Mutational analysis of a nanobody designed against a recombinase family protein

The target was a recombinase family protein from Eubacteriales.

Target sequence: MYQNINKIYHAAIYVRLSKEDGDISSSAKLESNSISNQKALILDFLKDKKDIEVVSVRVDDGYAGSNFERPAFQAMLEDIRHGIVDCVVVKDLSRFGREYIDSGKYIERLFPALGVRFIAIN

Starting nanobody (numbered sequentially, not by an antibody scheme): QVQLQESGGGLVQAGGSLRLSCAASGSDLSDDLMGWYRQAPGKQREFVAISILDYKSYAGSVKGRFTISRDNAKNTVYLQMNSLEPEDTAVYYCNVQDGADDYWGQGTQVTVSA

In silico complex, binder last:
Amino acid sequence: MYQNINKIYHAAIYVRLSKEDGDISSSAKLESNSISNQKALILDFLKDKKDIEVVSVRVDDGYAGSNFERPAFQAMLEDIRHGIVDCVVVKDLSRFGREYIDSGKYIERLFPALGVRFIAIN
Amino acid sequence: QVQLQESGGGLVQAGGSLRLSCAASGSDLSDDLMGWYRQAPGKQREFVAISILDYKSYAGSVKGRFTISRDNAKNTVYLQMNSLEPEDTAVYYCNVQDGADDYWGQGTQVTVSA
Repeated sequence: MYQNINKIYHAAIYVRLSKEDGDISSSAKLESNSISNQKALILDFLKDKKDIEVVSVRVDDGYAGSNFERPAFQAMLEDIRHGIVDCVVVKDLSRFGREYIDSGKYIERLFPALGVRFIAIN
Repeated sequence: QVQLQESGGGLVQAGGSLRLSCAASGSDLSDDLMGWYRQAPGKQREFVAISILDYKSYAGSVKGRFTISRDNAKNTVYLQMNSLEPEDTAVYYCNVQDGADDYWGQGTQVTVSA
């Protein structure tokens, strides 16, 4: 199946460090590097993608499986609703979080309905 | 907690150049996305350019004419605008994305006369 060769996707990179990851590490510098490493890894992956241009980076640090919404994820959804973002890139699905055991709602229904491309690089 | 101040706007004839600056204060932004948006009267704000780490991205309408750069030691991002056209007339806003938060400057007017 051919992709639309003229389409440029405008991507948000979504990065998450869960609360459960935070204090398992015995080094505070490893927490900071983990977020920085996720950014660098995703940006390096995207350097060769001629059909994807990054326009946003959203980071949820320290949030884990709570009924408080992930505020950076919610900001990304607003960018999608406003037509600013039509591609979402994450390191892997574990960064998307367990709140998306209902992830079929987003990945299989909402994102396709809005024309949003989803990429997990691992 | 992040304060942004744009400068460098003004009136210029078509074909001319301007350089916008945005100085940020309040935190170390070296790992954060910094960028430029613009809004013409009666239109929605639109993406112009971003810089994060070594990555840069531009709106198609400005690619090849505008260049974003940054000086992390000064916490400052720049937009070099060449070959300006009347359609580039807008208020230009500096933006920083810090997690869920968007910080915006007050904007600087760029007016390109025919």

All structures and binding outcomes were in silico predictions, not measurements.

The first variant carried Asp31→Glu + Asp32→Glu + Gly99→Tyr. In CDR1, Asp31 had hydrogen-bonded to target Ser36 and Lys39, and Asp32 had formed a salt bridge with Lys39; Gly99, in CDR3, had only grazed the target. So mutated, the nanobody was predicted to bind more strongly. Both glutamates kept the existing interactions, while Tyr99 packed against target Ile35 and Val59. Covering these hydrophobic residues plausibly helped, although no mutation was tested alone. This variant became the template, the design on which further mutations were made.

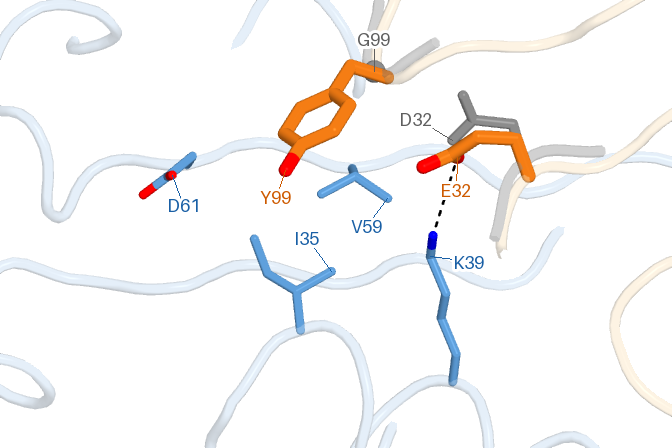
Gly99→Tyr and Asp32→Glu near target Ile35, Lys39 and Val59, with old side chains gray, new ones orange and target residues blue. Dashes in these pictures mark polar contacts in a single prediction; a bond that most other predictions lack is treated as absent in the text.

Leu33→Arg + Tyr58→His + Tyr99→Ile altered residues that had respectively rested on target Ser56 and Val57, brushed Glu53, and covered Ile35 and Val59. The combination greatly weakened predicted binding. No reliable pose emerged, so new contacts could not be assigned; placing a charge in the packed site at position 33 was one possible cause.

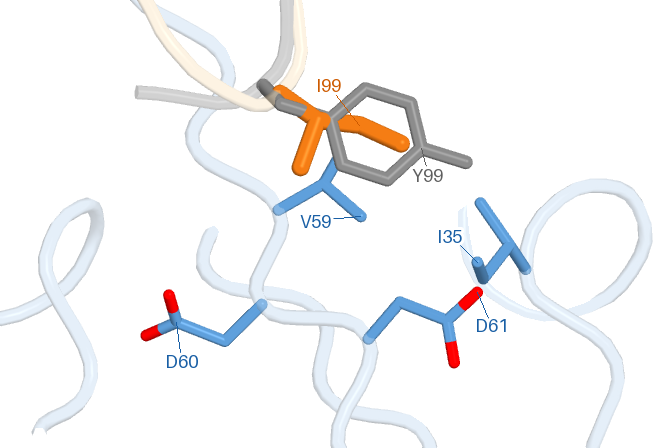
Tyr99→Ile, overlaid on the template's pose, near target Ile35 and Val59.

Asp98→Ile replaced a CDR3 residue with no persistent target contact. The modelled interface was better than that of the template, and the mutation was kept. Ile98 made no lasting contact either, so contacts did not explain the gain; an effect on loop conformation or charge was conceivable.

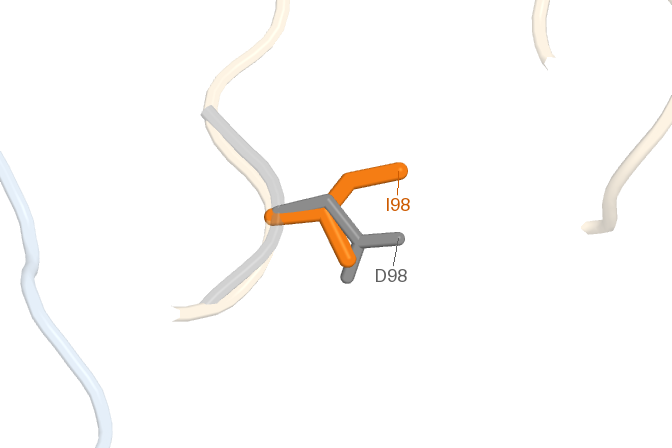
Asp98→Ile, with no target residue near enough to be drawn.

Tyr55→Ile removed a CDR2 ring that had lain against target Leu43, Leu46 and Val54 and hydrogen-bonded to the Val54 backbone. With this mutation, the nanobody was expected to bind far less strongly. It could not be placed with confidence. A short, β-branched side chain probably could not span the target's helix and strand as tyrosine had, and it offered no hydroxyl.

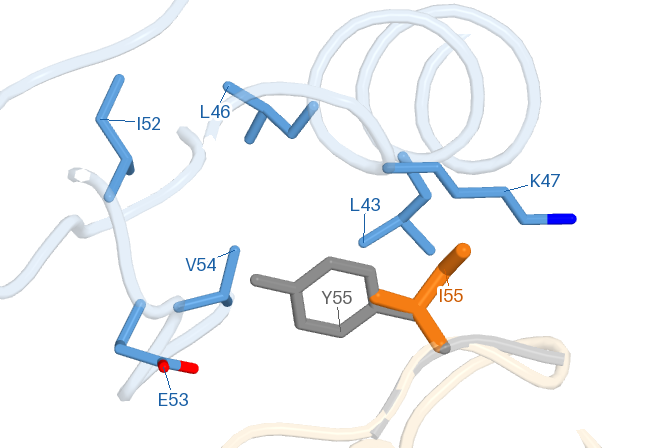
Tyr55→Ile, overlaid on the template's pose, near target Leu43, Leu46 and Val54.

Ile50→Leu reshaped a CDR2 side chain that had contacted target Val54. It weakened predicted binding. Leu50 met target Val55 instead, binder Phe47 lost its contact with Val55, and binder Ser57 lost its hold on target Glu53 and the Val54 backbone. Although equal in size, the differently branched side chain apparently disturbed its neighbours.

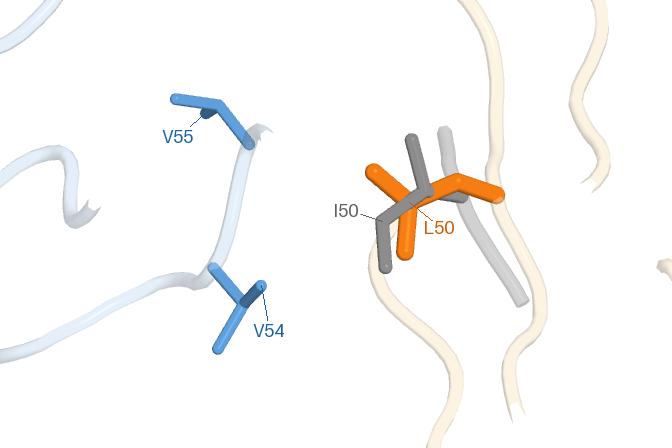
Ile50→Leu beside target Val54 and Val55.

Leu33→Phe enlarged the CDR1 residue seated on target Ser56 and Val57. The computed interface was far worse than the template's. Phe33 additionally reached target Val55, and binder Tyr37 gained a hydrogen bond to that residue's backbone, but binder Ser57 left target Glu53 and binder Ala100 lost its backbone hydrogen bond to target Arg58. The ring may have shifted the nanobody at the expense of contacts on either side.

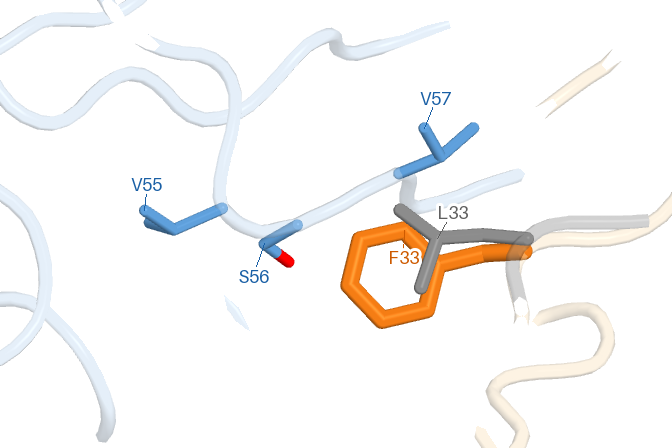
Leu33→Phe beside target Val55, Ser56 and Val57.

Leu33→Met put an unbranched chain at the same site on target Ser56 and Val57. This nanobody was predicted to bind less strongly. Met33 preserved both contacts, and the bond from binder Tyr37 appeared again, so the contacts did not account for the decline. Leucine's compact, less flexible shape may have fitted better.

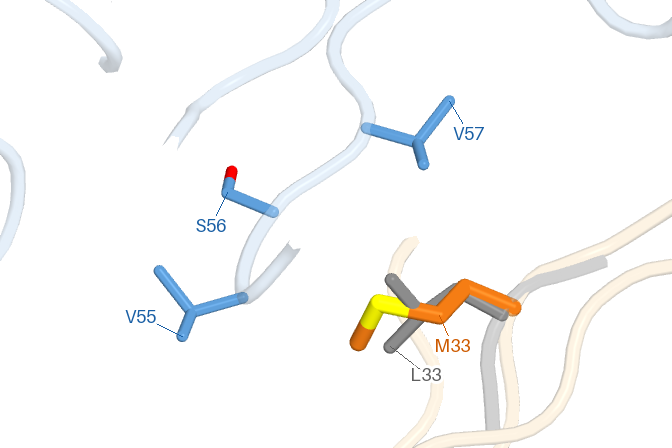
Leu33→Met beside target Val55, Ser56 and Val57.

Ala100→Tyr enlarged a CDR3 residue that had touched target Pro71 and Ala72 and bonded through its backbone to Arg58. The mutation sharply weakened predicted binding. Tyr100 retained the packing but lost the hydrogen bond, suggesting that the loop needed a small residue to sit close to the target.

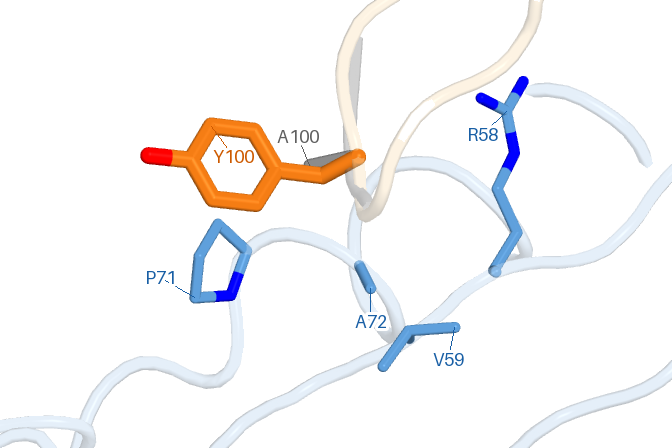
Ala100→Tyr near target Arg58, Pro71 and Ala72.

Ile52→Met + Leu53→Gln + Ser57→Phe changed CDR2. Ile52 had contacted target Leu43 and Val57, Leu53 had contacted Ala40 and Leu43, and Ser57 had touched Glu53 and hydrogen-bonded to the Val54 backbone. The predicted interface was much poorer than the template's. No dependable pose was found. Lost hydrophobic fit and crowding by phenylalanine were both plausible, but could not be separated.

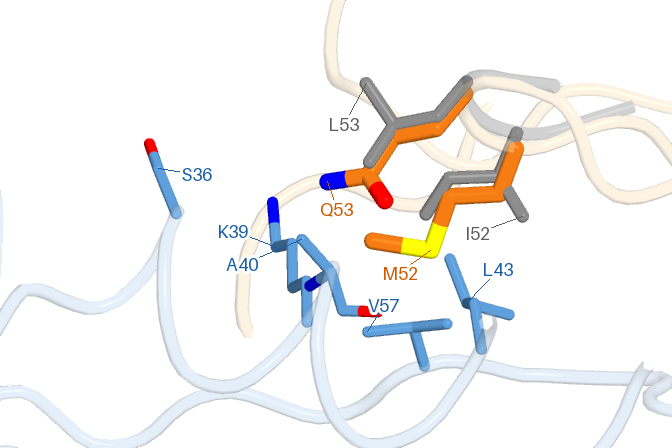
Ile52→Met and Leu53→Gln, overlaid on the template's pose, near target Ala40, Leu43 and Val57.

Tyr55→Ala + Tyr99→Phe + Asp102→Met altered the ring on target Leu43, Leu46 and Val54, the ring on Val59, and the salt-bridge partner of Arg58. With these mutations, binding was expected to be far weaker. The binding geometry was left uncertain. Removing the Tyr55 ring and the Asp102 charge seemed likelier causes than removing the Tyr99 hydroxyl.

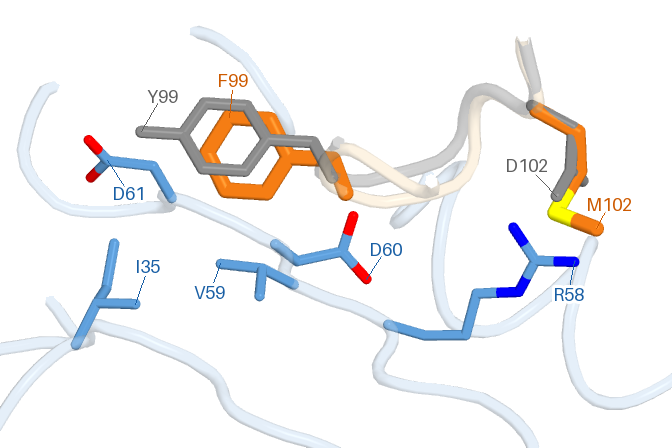
Tyr99→Phe and Asp102→Met, overlaid on the template's pose, near target Ile35, Arg58 and Val59.

Ile52→Thr made the binder residue facing target Leu43 and Val57 smaller and more polar. It markedly weakened predicted binding. Thr52 reached only Leu43, and its hydroxyl was probably ill suited to these nonpolar surroundings.

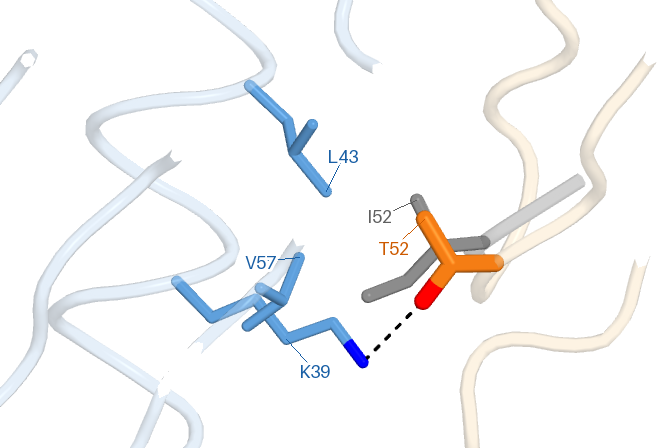
Ile52→Thr near target Lys39, Leu43 and Val57.

Glu31→Ser + Leu53→Glu + Tyr58→Leu replaced residues that had respectively hydrogen-bonded to target Ser36 and Lys39, leaned on Ala40 and Leu43, and skimmed Glu53. The modelled interface fell far below the template's. Ser31 lost the hydrogen bonds, the new glutamate found no stable partner, and Leu58 stayed marginal; binder Ser57 also parted from target Glu53. Loosened contact with the target helix probably contributed.

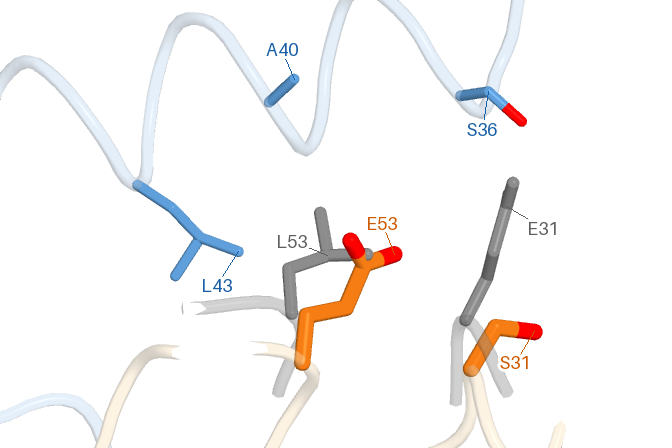
Glu31→Ser and Leu53→Glu near target Ser36, Ala40 and Leu43.

Ile50→Ala shortened the side chain resting on target Val54. The resulting nanobody was predicted to bind more strongly and became the template. Ala50 scarcely reached Val54, but binder Tyr55 gained a hydrogen bond to the backbone of target Ile52, and the binder's Tyr58 backbone gained one to target Glu53. Less bulk may have let CDR2 settle against the strand. The binder's own Ile52 lost contact with target Val57, suggesting that this loss alone had not explained the threonine result.

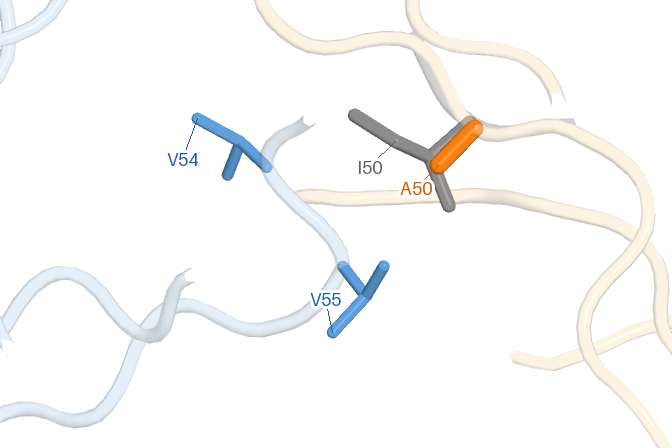
Ile50→Ala beside target Val54 and Val55.

Ala50→Ile + Tyr99→Asp + Ala100→Asp restored bulk beside target Val54 and made CDR3 more acidic. Tyr99 had packed against target Val59 and shared a backbone hydrogen bond with it, while Ala100 had engaged Arg58, Pro71 and Ala72. The combination greatly weakened predicted binding. No trustworthy pose remained. Because earlier templates had accommodated Ile50, the carboxylates facing largely nonpolar residues were the likelier disruption.

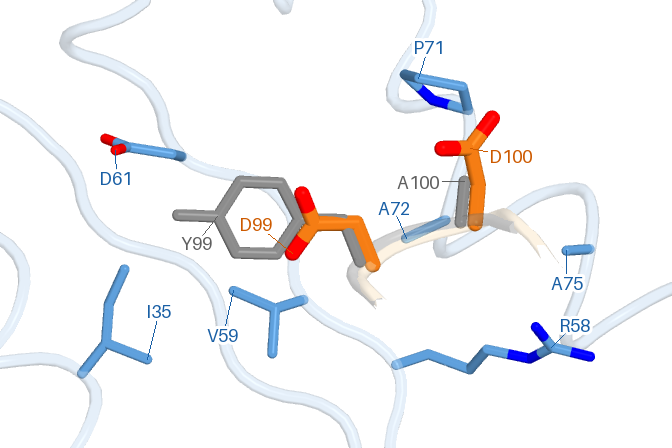
Tyr99→Asp and Ala100→Asp near target Arg58, Val59, Pro71 and Ala72.

Tyr55→Leu replaced a residue that by then contacted target Leu43, Leu46, Lys47 and Val54 and hydrogen-bonded to the target backbone at Ile52 and Val54. The computed interface was worse than the template's. Leu55 kept the packing except at Lys47, and binder Leu53 closed on target Leu43, but both hydrogen bonds disappeared. Hydrophobic contact appeared to replace only part of tyrosine's contribution.

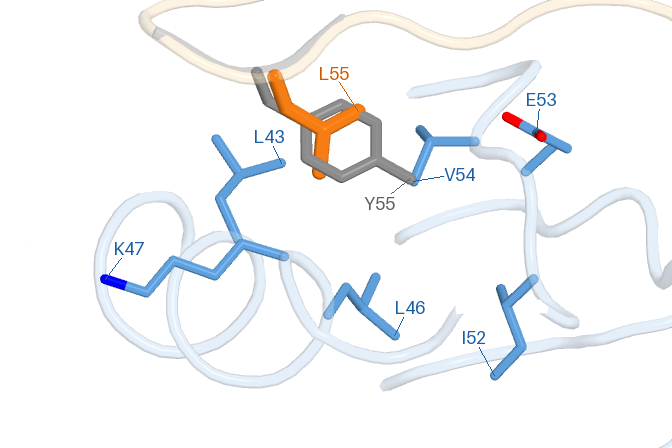
Tyr55→Leu near target Leu43, Leu46, Lys47, Ile52 and Val54.

Ala50→Ser + Leu53→Asn + Ser57→Val changed two residues in light contact with target Val54 and Leu43, respectively, and the serine engaging target Glu53 and the Val54 backbone. This variant was expected to bind less strongly. Ser50 and Asn53 remained marginal, and the new valine touched Glu53 but lacked the hydrogen bond. Binder Phe47, Tyr55 and Tyr58 also lost interactions with target Val55, Leu46 and Glu53, respectively. Removing the Ser57 hydroxyl was a plausible, though unisolated, cause.

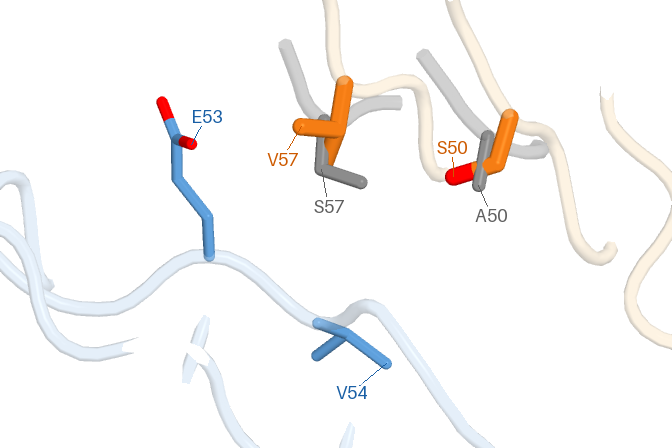
Ser57→Val and Ala50→Ser beside target Glu53 and Val54.

The best design carried Asp31→Glu + Asp32→Glu + Ile50→Ala + Asp98→Ile + Gly99→Tyr. It was predicted to bind far better than the starting nanobody, through a confidently modelled interface.

Final sequence: QVQLQESGGGLVQAGGSLRLSCAASGSDLSEELMGWYRQAPGKQREFVAASILDYKSYAGSVKGRFTISRDNAKNTVYLQMNSLEPEDTAVYYCNVQIYADDYWGQGTQVTVSA

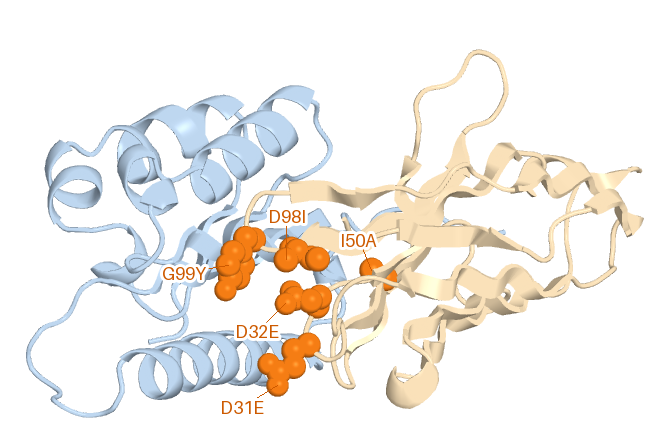
The final complex, with the target pale blue, the binder pale orange and side chains differing from the start as orange spheres.

Overall, the predictions favored a binder that followed the target strand from Glu53 to Val59, combining backbone hydrogen bonds with hydrophobic packing there and on the adjacent helix. On the binder, they favored tyrosine at 55, leucine at 33, isoleucine at 52, and small alanines at 50 and 100. Isoleucine was preferred to aspartate at 98 without evident contact. Ser57, Gln97 and Tyr99 bonded to the strand's backbone and Phe47 packed against it, while Glu32, Lys63 and Asp102 paired with target Lys39, Glu53 and Arg58, and Glu31 bonded to target Ser36, although none of these was varied alone. The predictions disfavored aromatic bulk at 33 or 100, leucine at 50, polar threonine at 52 and aliphatic replacements for Tyr55, as well as combinations that placed new charges against nonpolar target surfaces.